The target is a UrcA family protein from Alphaproteobacteria: MKKTVLLAGALLASLQSHAVTAQSLPRYDVKAHCREVAAFGGAFSESTMDGCMQMEQSAYDQLKRTFPDLSASMRKHCDEVASFGGHGSYSTLQGCIQMEQSSARRNAGTEFKY

The starting design is a 69-residue minibinder: QKLDLEGKTDSQLLSIAIRFVNTFNLKNPGKDVTLEDLAESFEENSKKPGSEKYEKAKSFASEYFNILQ

The two are predicted to dock like this:
Amino acid sequence: MKKTVLLAGALLASLQSHAVTAQSLPRYDVKAHCREVAAFGGAFSESTMDGCMQMEQSAYDQLKRTFPDLSASMRKHCDEVASFGGHGSYSTLQGCIQMEQSSARRNAGTEFKY
Amino acid sequence: QKLDLEGKTDSQLLSIAIRFVNTFNLKNPGKDVTLEDLAESFEENSKKPGSEKYEKAKSFASEYFNILQ
């Protein structure tokens, strides 16, 4: 009887791990990213910092709904794009995904003509 | 300070371009440059005749990356 509970617990943990970690957004240091943006072009700008954080939050909130539905290859590719050159950025991730999805739609409609 | 964009992969240049678009629009409200506008500009300049257009596309990305410093 006690061994049956352990098996049920293991199955639940396995399912939760697959649902949450594999399909979840990457974790980026958004504040560090936005500090770099805010310092861009000279002295640190508080208004740029605020705008950057709002942009990142908006991108993150949208991606939470859509990212799990993307193909594994698109998720991996765009995470690599968003992570290059320093701290990751959800607005960069979103831009990569939007470009990949737009290109995929064009390719689906494209016919080569001889 | 300028960074050397020579030897960057297409994915690395794409990351730089997206970061540029987002930062530019943040600092220039109302301009509304899109990633597709930038991507089309890079594609046209890198595939059109003459190395000058390719160098202009690389210079644009380089200027953007320097602005991020």

The site is mostly helical, with nonpolar side chains such as Met55, Val81 and Met99, room left by Gly51 and Gly95, and loops that carry Phe40 and Phe84. The starting binder meets it mainly with helix 1, assisted by helices 2 and 3. All the structures here, and every gain, loss or tie, are computed rather than measured. Each variant is made from and compared with the current lead, initially the starting design.

Problem: What does R19N/I67G do to the design?

Solution: Computed binding goes down. In the lead, binder Arg19 reaches from helix 1 to hydrogen-bond with the target backbone at Ala82, Phe84 and His87, while Ile67 in helix 3 rests against target Phe40. Asparagine probably lacks that reach, and glycine has no side chain to pack. The variant cannot be placed reliably on the target, so its contacts are unknown.

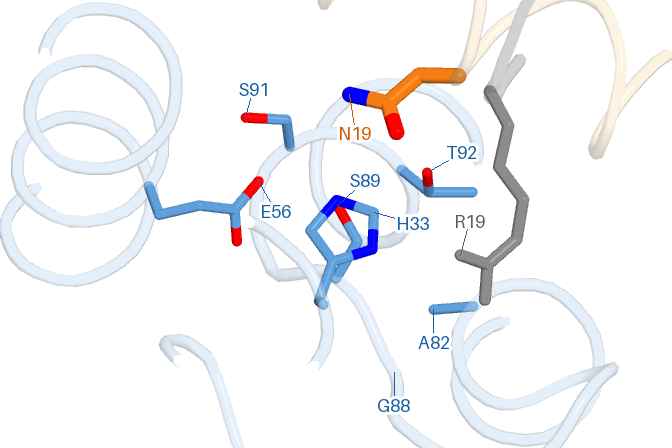
R19N near target Ala82, Ser89 and Thr92, with the old side chain gray, the new one orange and target residues blue. Each close-up shows one of several predicted models, with close polar atoms joined by dashes; the text counts only contacts that most of the models share.

Problem: How does S15R/E36A fare?

Solution: It is expected to be a weaker binder. Ser15, in binder helix 1, nestles against target Val81 and Phe84 and hydrogen-bonds to the Val81 backbone. Glu36, in helix 2, hydrogen-bonds to target Ser102 and forms a salt bridge with Arg106. No dependable complex emerges, but arginine may crowd the serine's niche, and alanine can make neither of glutamate's polar interactions.

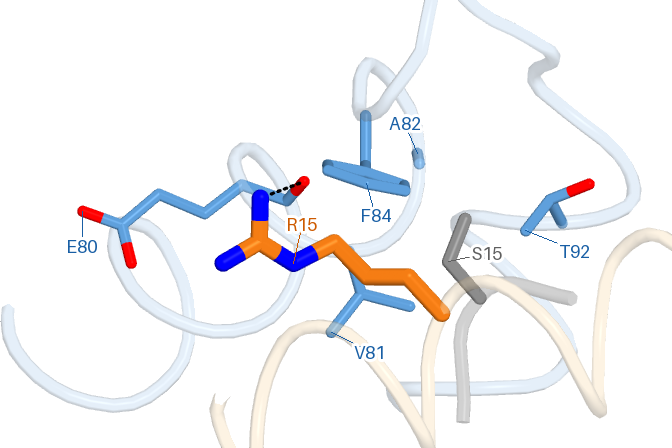
S15R beside target Val81, Ala82 and Phe84.

Problem: Which way does S11Y/R19T/E36S move the prediction?

Solution: The predicted effect is negative. Ser11 in binder helix 1 only grazes target His77 and Val81, and where a tyrosine would settle is unresolved. The other mutations shorten Arg19 and Glu36 and remove their charges, plausibly costing their links to the target backbone and Arg106.

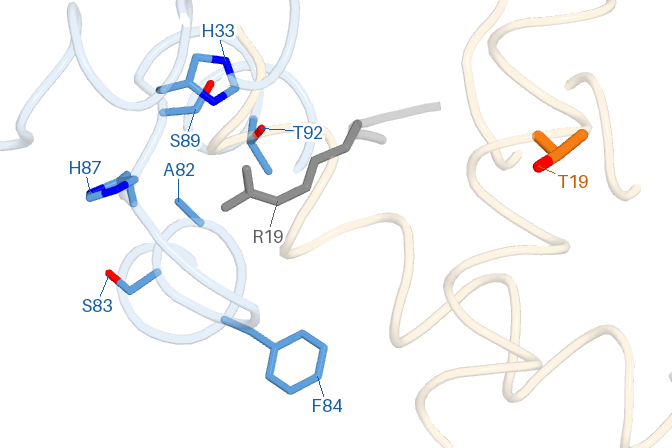
R19T overlaid on the earlier pose, near target Ala82, Phe84 and His87.

Problem: What happens with Q12F/I18W/L68I?

Solution: Computed binding drops. In the lead, binder Gln12 touches target Phe84, Leu68 touches target Phe40, and Ile18 fits against the target helix at Thr92, Gly95 and Cys96. A glycine lets a partner come close, and tryptophan may be too bulky for that fit. With an uncertain pose and three mutations, this is only a suspicion.

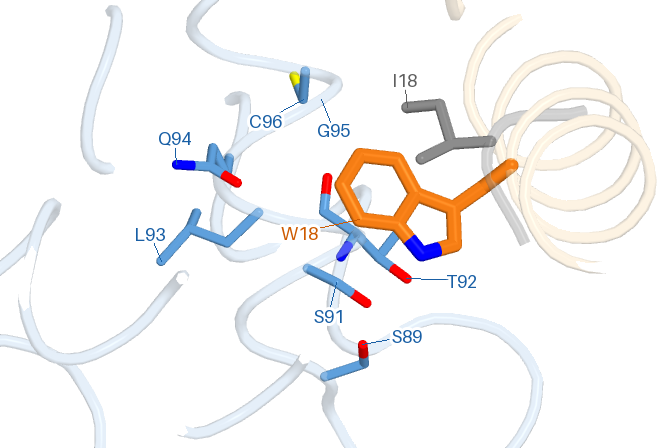
I18W superimposed on the earlier pose, facing target Thr92, Gly95 and Cys96.

Problem: Does R19Y/I67R help or hurt?

Solution: It is predicted to hurt. Tyrosine cannot donate hydrogen bonds in several directions as binder Arg19 does to the target backbone. Arginine at binder position 67 puts a charge where isoleucine offers target Phe40 a nonpolar surface. Either could matter, and the variant's placement is too doubtful to tell.

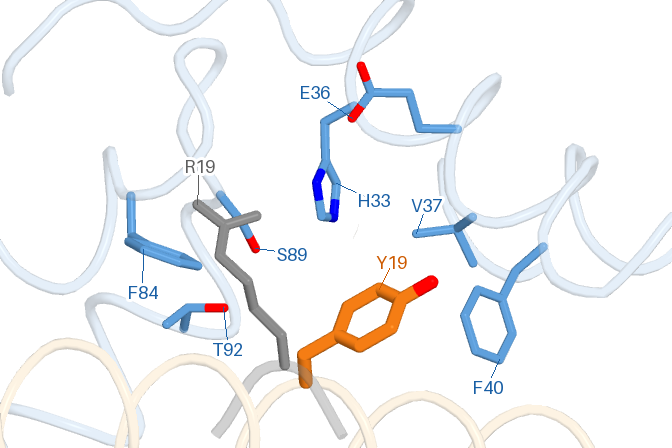
R19Y among target His33, Phe40, Phe84 and Thr92.

Problem: What is the effect of S15D/K27R/Q69H?

Solution: This variant is expected to bind more weakly, and its geometry is unclear. Aspartate would bring a charge into binder Ser15's close fit with target Val81 and Phe84, which may be costly. Lys27 in helix 1 leans on target Phe40 and bonds to its backbone, roles arginine could in principle keep. Gln69, the binder's last residue, has no stable contact to lose.

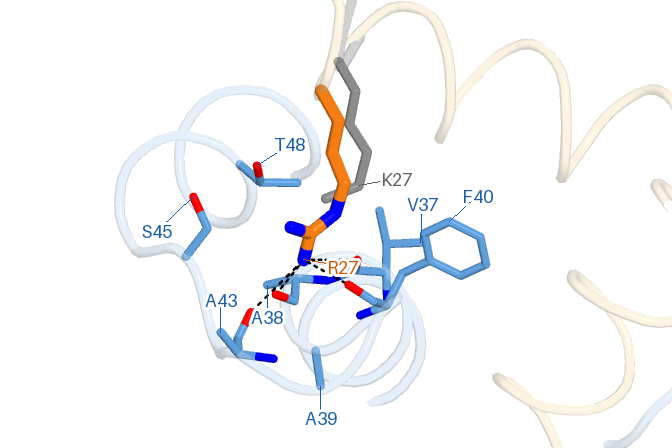
K27R near target Ala39, Phe40 and Thr48.

Problem: How does S11D/L26N/A39H compare with the current lead?

Solution: Computed binding goes down. Leu26 in binder helix 1 covers target Gly51, Cys52 and Met55, a nonpolar patch that asparagine probably suits poorly. Binder Ser11 is peripheral, and Ala39 in helix 2 just brushes target Met99. Their replacements could contribute too, since there is no trustworthy pose to check.

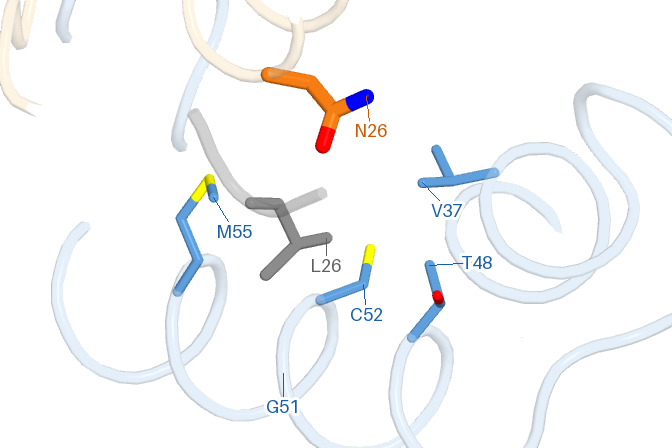
L26N laid over the earlier pose, by target Gly51, Cys52 and Met55.

Problem: What comes of L14V/I18T/Y64H?

Solution: The predicted effect is negative. In helix 1, binder Leu14 spans target Val81 and Met99, and Ile18 sits over target Gly95 and its neighbors. Tyr64 in helix 3 only skims target Phe40. The replacements are smaller or more polar, suggesting lost hydrophobic packing, though the new contacts cannot be resolved.

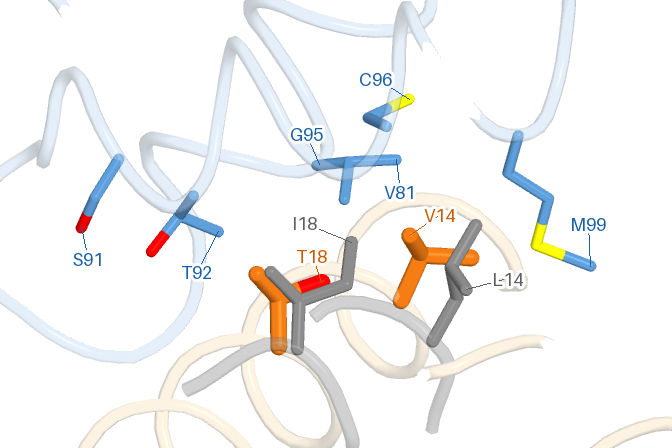
I18T and L14V overlaid on the earlier pose, with target Val81, Gly95 and Met99.

Problem: What does K8L/S11T/K56I do?

Solution: Computed binding goes up, and this variant becomes the current lead. Binder Thr11 now packs against target Val81, plausibly through the methyl group that serine lacks. Leu8, in a loop, gives up lysine's contact with target Phe84, and position 56 in helix 3 has no lasting contact before or after.

Elsewhere, binder Glu63 gains a hydrogen bond to the backbone of target Gly41, while Glu36 loses its bond to target Ser102. Thr11 is an appealing explanation, but the mutations arrive together and share the credit.

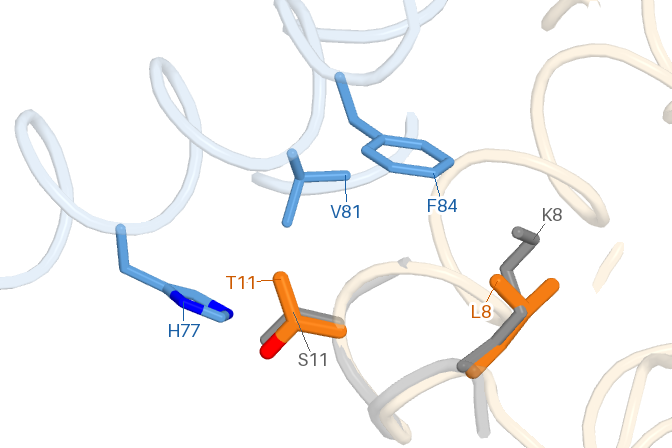
S11T and K8L near target His77, Val81 and Phe84.

Problem: How does S41A/N45A fare on this lead?

Solution: The predicted effect is neutral, so the lead stays. Alanine generally favors helices, but neither of these helix 2 positions engages the target in either form. Binder Glu63 loses its bond to target Gly41, hinting that this bond counts for little.

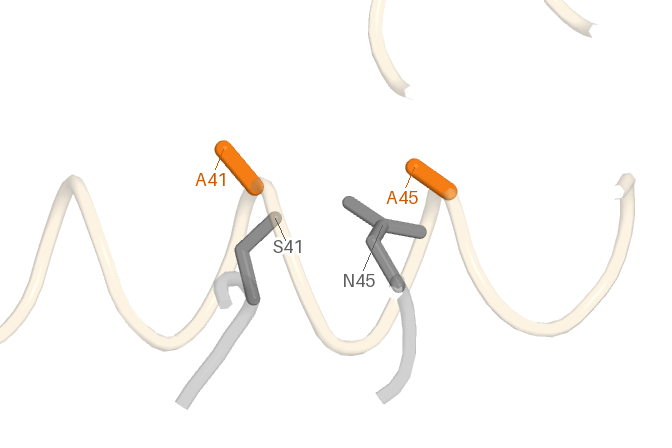
S41A and N45A, with the old binder laid onto the new pose and no target residue close enough to draw.

Problem: What happens with R19K/P29K?

Solution: A weaker binder is expected. In this lead, binder Arg19 lies against target Thr92 as well as making its backbone bonds. Lysine keeps the charge but lacks arginine's broad hydrogen-bonding tip. Binder Pro29 has no regular target partner, though it may stiffen its loop. The variant finds no convincing pose, leaving both explanations open.

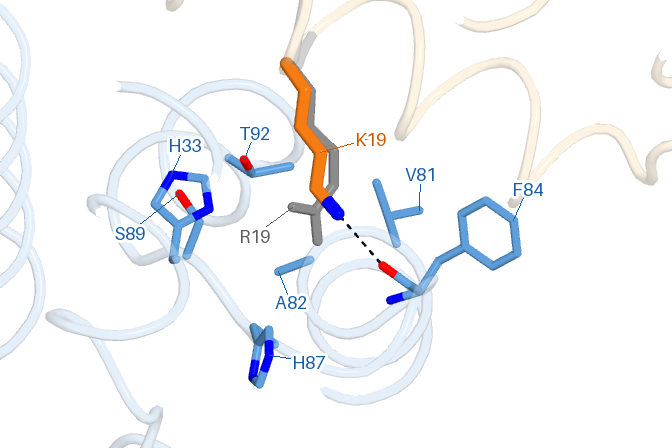
R19K near target Ala82, Phe84, His87 and Thr92.

Problem: And what about R19K/A39L/N45A?

Solution: Computed binding is about unchanged, and the lead is kept. Binder Lys19 retains target Thr92 and the Phe84 backbone bond but loses the bonds to Ala82 and His87. Leu39 gains packing against target Met99, Ala45 stays unengaged, and Glu63 again lets go of target Gly41.

Lysine is therefore tolerable at position 19 in some company. Leu39 may compensate for it here, or P29K may be the main liability in the previous variant.

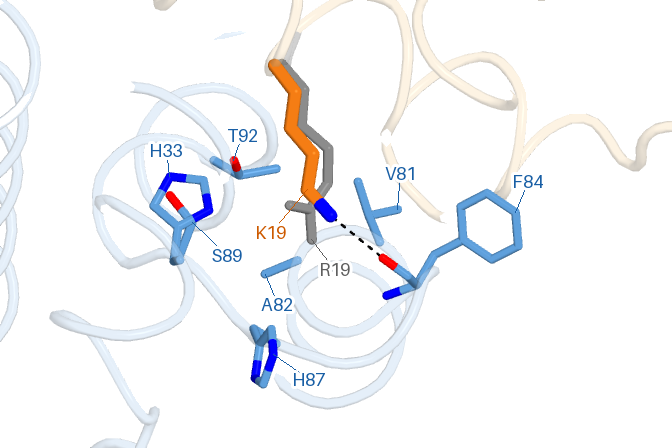
R19K with target Val81, Phe84, His87 and Thr92 around it.

Problem: Which way does L26P/E36Q/F60M go?

Solution: Computed binding falls sharply, with no reliable complex to inspect. Proline could distort binder helix 1 while removing Leu26's cover of target Gly51, Cys52 and Met55. Gln36 lacks the charge for a salt bridge with target Arg106, and Met60 replaces a helix 3 ring that meets target Phe40. Proline is the natural suspect, but it is not tested alone.

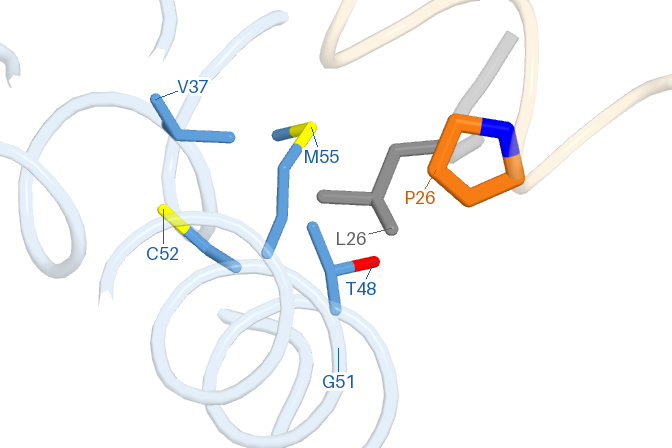
L26P superimposed on the earlier pose, beside target Gly51, Cys52 and Met55.

Problem: What is the effect of V33P/E44K?

Solution: It is expected to be a much stronger binder and becomes the current lead. Neither binder position, 33 in a loop or 44 in helix 2, holds a target contact before or after, so direct contacts do not explain the gain.

The interface does rearrange. In helix 3, binder Phe60 moves from target Phe40 to Met99, and Glu63 meets Met99 and forms a salt bridge with target Arg106. Binder Leu35 leaves Met99, and Lys27 stops packing against Phe40. Perhaps a stiffer loop or the reversed charge favors a different arrangement of the helices.

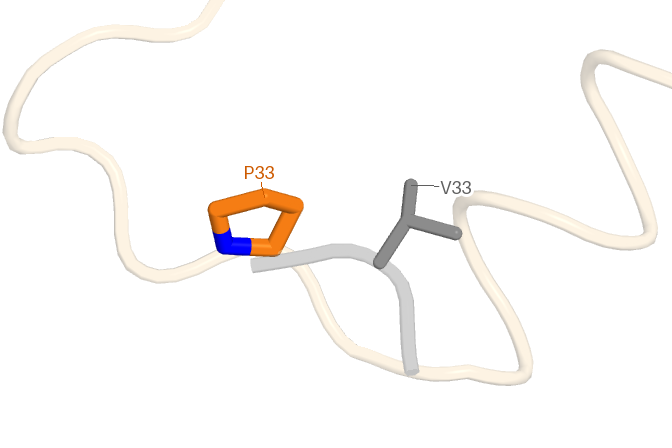
V33P, with the old binder overlaid on the new pose and no target residue within drawing range.

Problem: Does L8W/S15V help or hurt?

Solution: The predicted effect is negative. Binder Trp8 packs against target Phe84, which Leu8 hardly reaches. Val15 still touches target Val81 and Phe84 but has no hydroxyl for serine's backbone bond.

Nearby, binder Thr11 loses Val81, Ile16 loses Phe84, and Arg19 trades its Phe84 backbone bond for a hydrogen bond to target Thr92. The added bulk seems to unsettle a closely fitted patch.

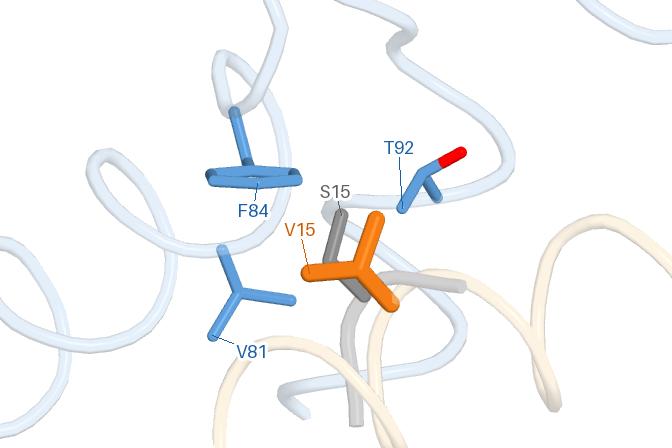
S15V next to target Val81, Phe84 and Thr92.

Problem: How does Q12F/Y64Q compare with the current lead?

Solution: It is expected to be a far weaker binder, and the lead stands. Binder Tyr64, once marginal, lies against target Gly95 and Met99 in this lead, and glutamine probably cannot replace its flat ring. Q12F alters a contact with target Phe84 and also appears in an earlier losing variant. Without a credible pose, neither mutation can be cleared.

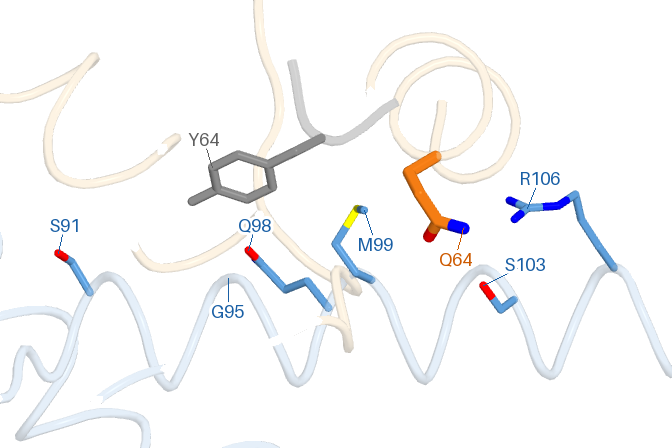
Y64Q laid over the earlier pose, near target Gly95, Gln98 and Met99.

The best design overall carries K8L/S11T/V33P/E44K/K56I. Its interface is modelled with confidence, and it is predicted to bind far better than the start: QKLDLEGLTDTQLLSIAIRFVNTFNLKNPGKDPTLEDLAESFEKNSKKPGSEKYEIAKSFASEYFNILQ

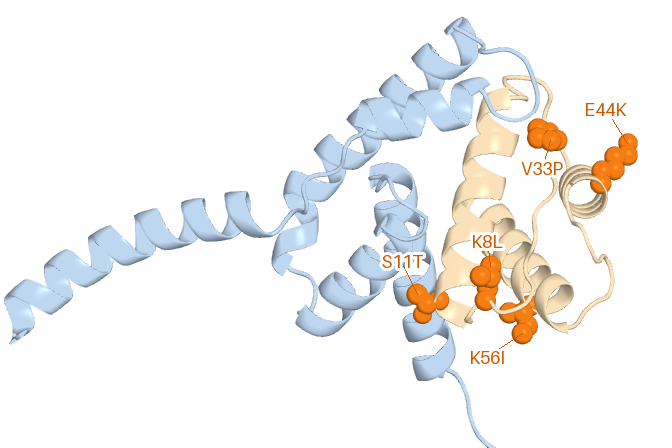
The whole final complex, with the target pale blue, the binder pale orange and side chains that differ from the start as orange spheres.

For this target, the predictions favor a binder anchored by a closely fitted helix 1. Around target Val81 and Phe84, that means compact, hydroxyl-bearing Thr11 and Ser15, supported by Gln12 and nonpolar Leu14 and Ile16. Aliphatic Ile18 and Leu26 cover the patches at target Gly95 and Gly51. Position 19 suits a long, positive hydrogen-bond donor, with arginine reaching target His33 and the backbone of Ala82, Phe84 and His87. Binder Asn22 adds hydrogen bonding to target Ser91, and Lys27 to the Phe40 backbone.

On helix 3, the favored arrangement gathers aromatic Phe60 and Tyr64 and aliphatic Ile67 around target Met99, with acidic Glu63 paired to target Arg106. Binder Pro33 and Lys44 are worth keeping together despite lying outside the interface. With the caveat that no mutation is tried alone, the predictions argue against bulk or charge at binder position 15, oversized or polar residues at 18, uncharged replacements at 19, asparagine or proline at 26, and giving up the aromatic ring at 64.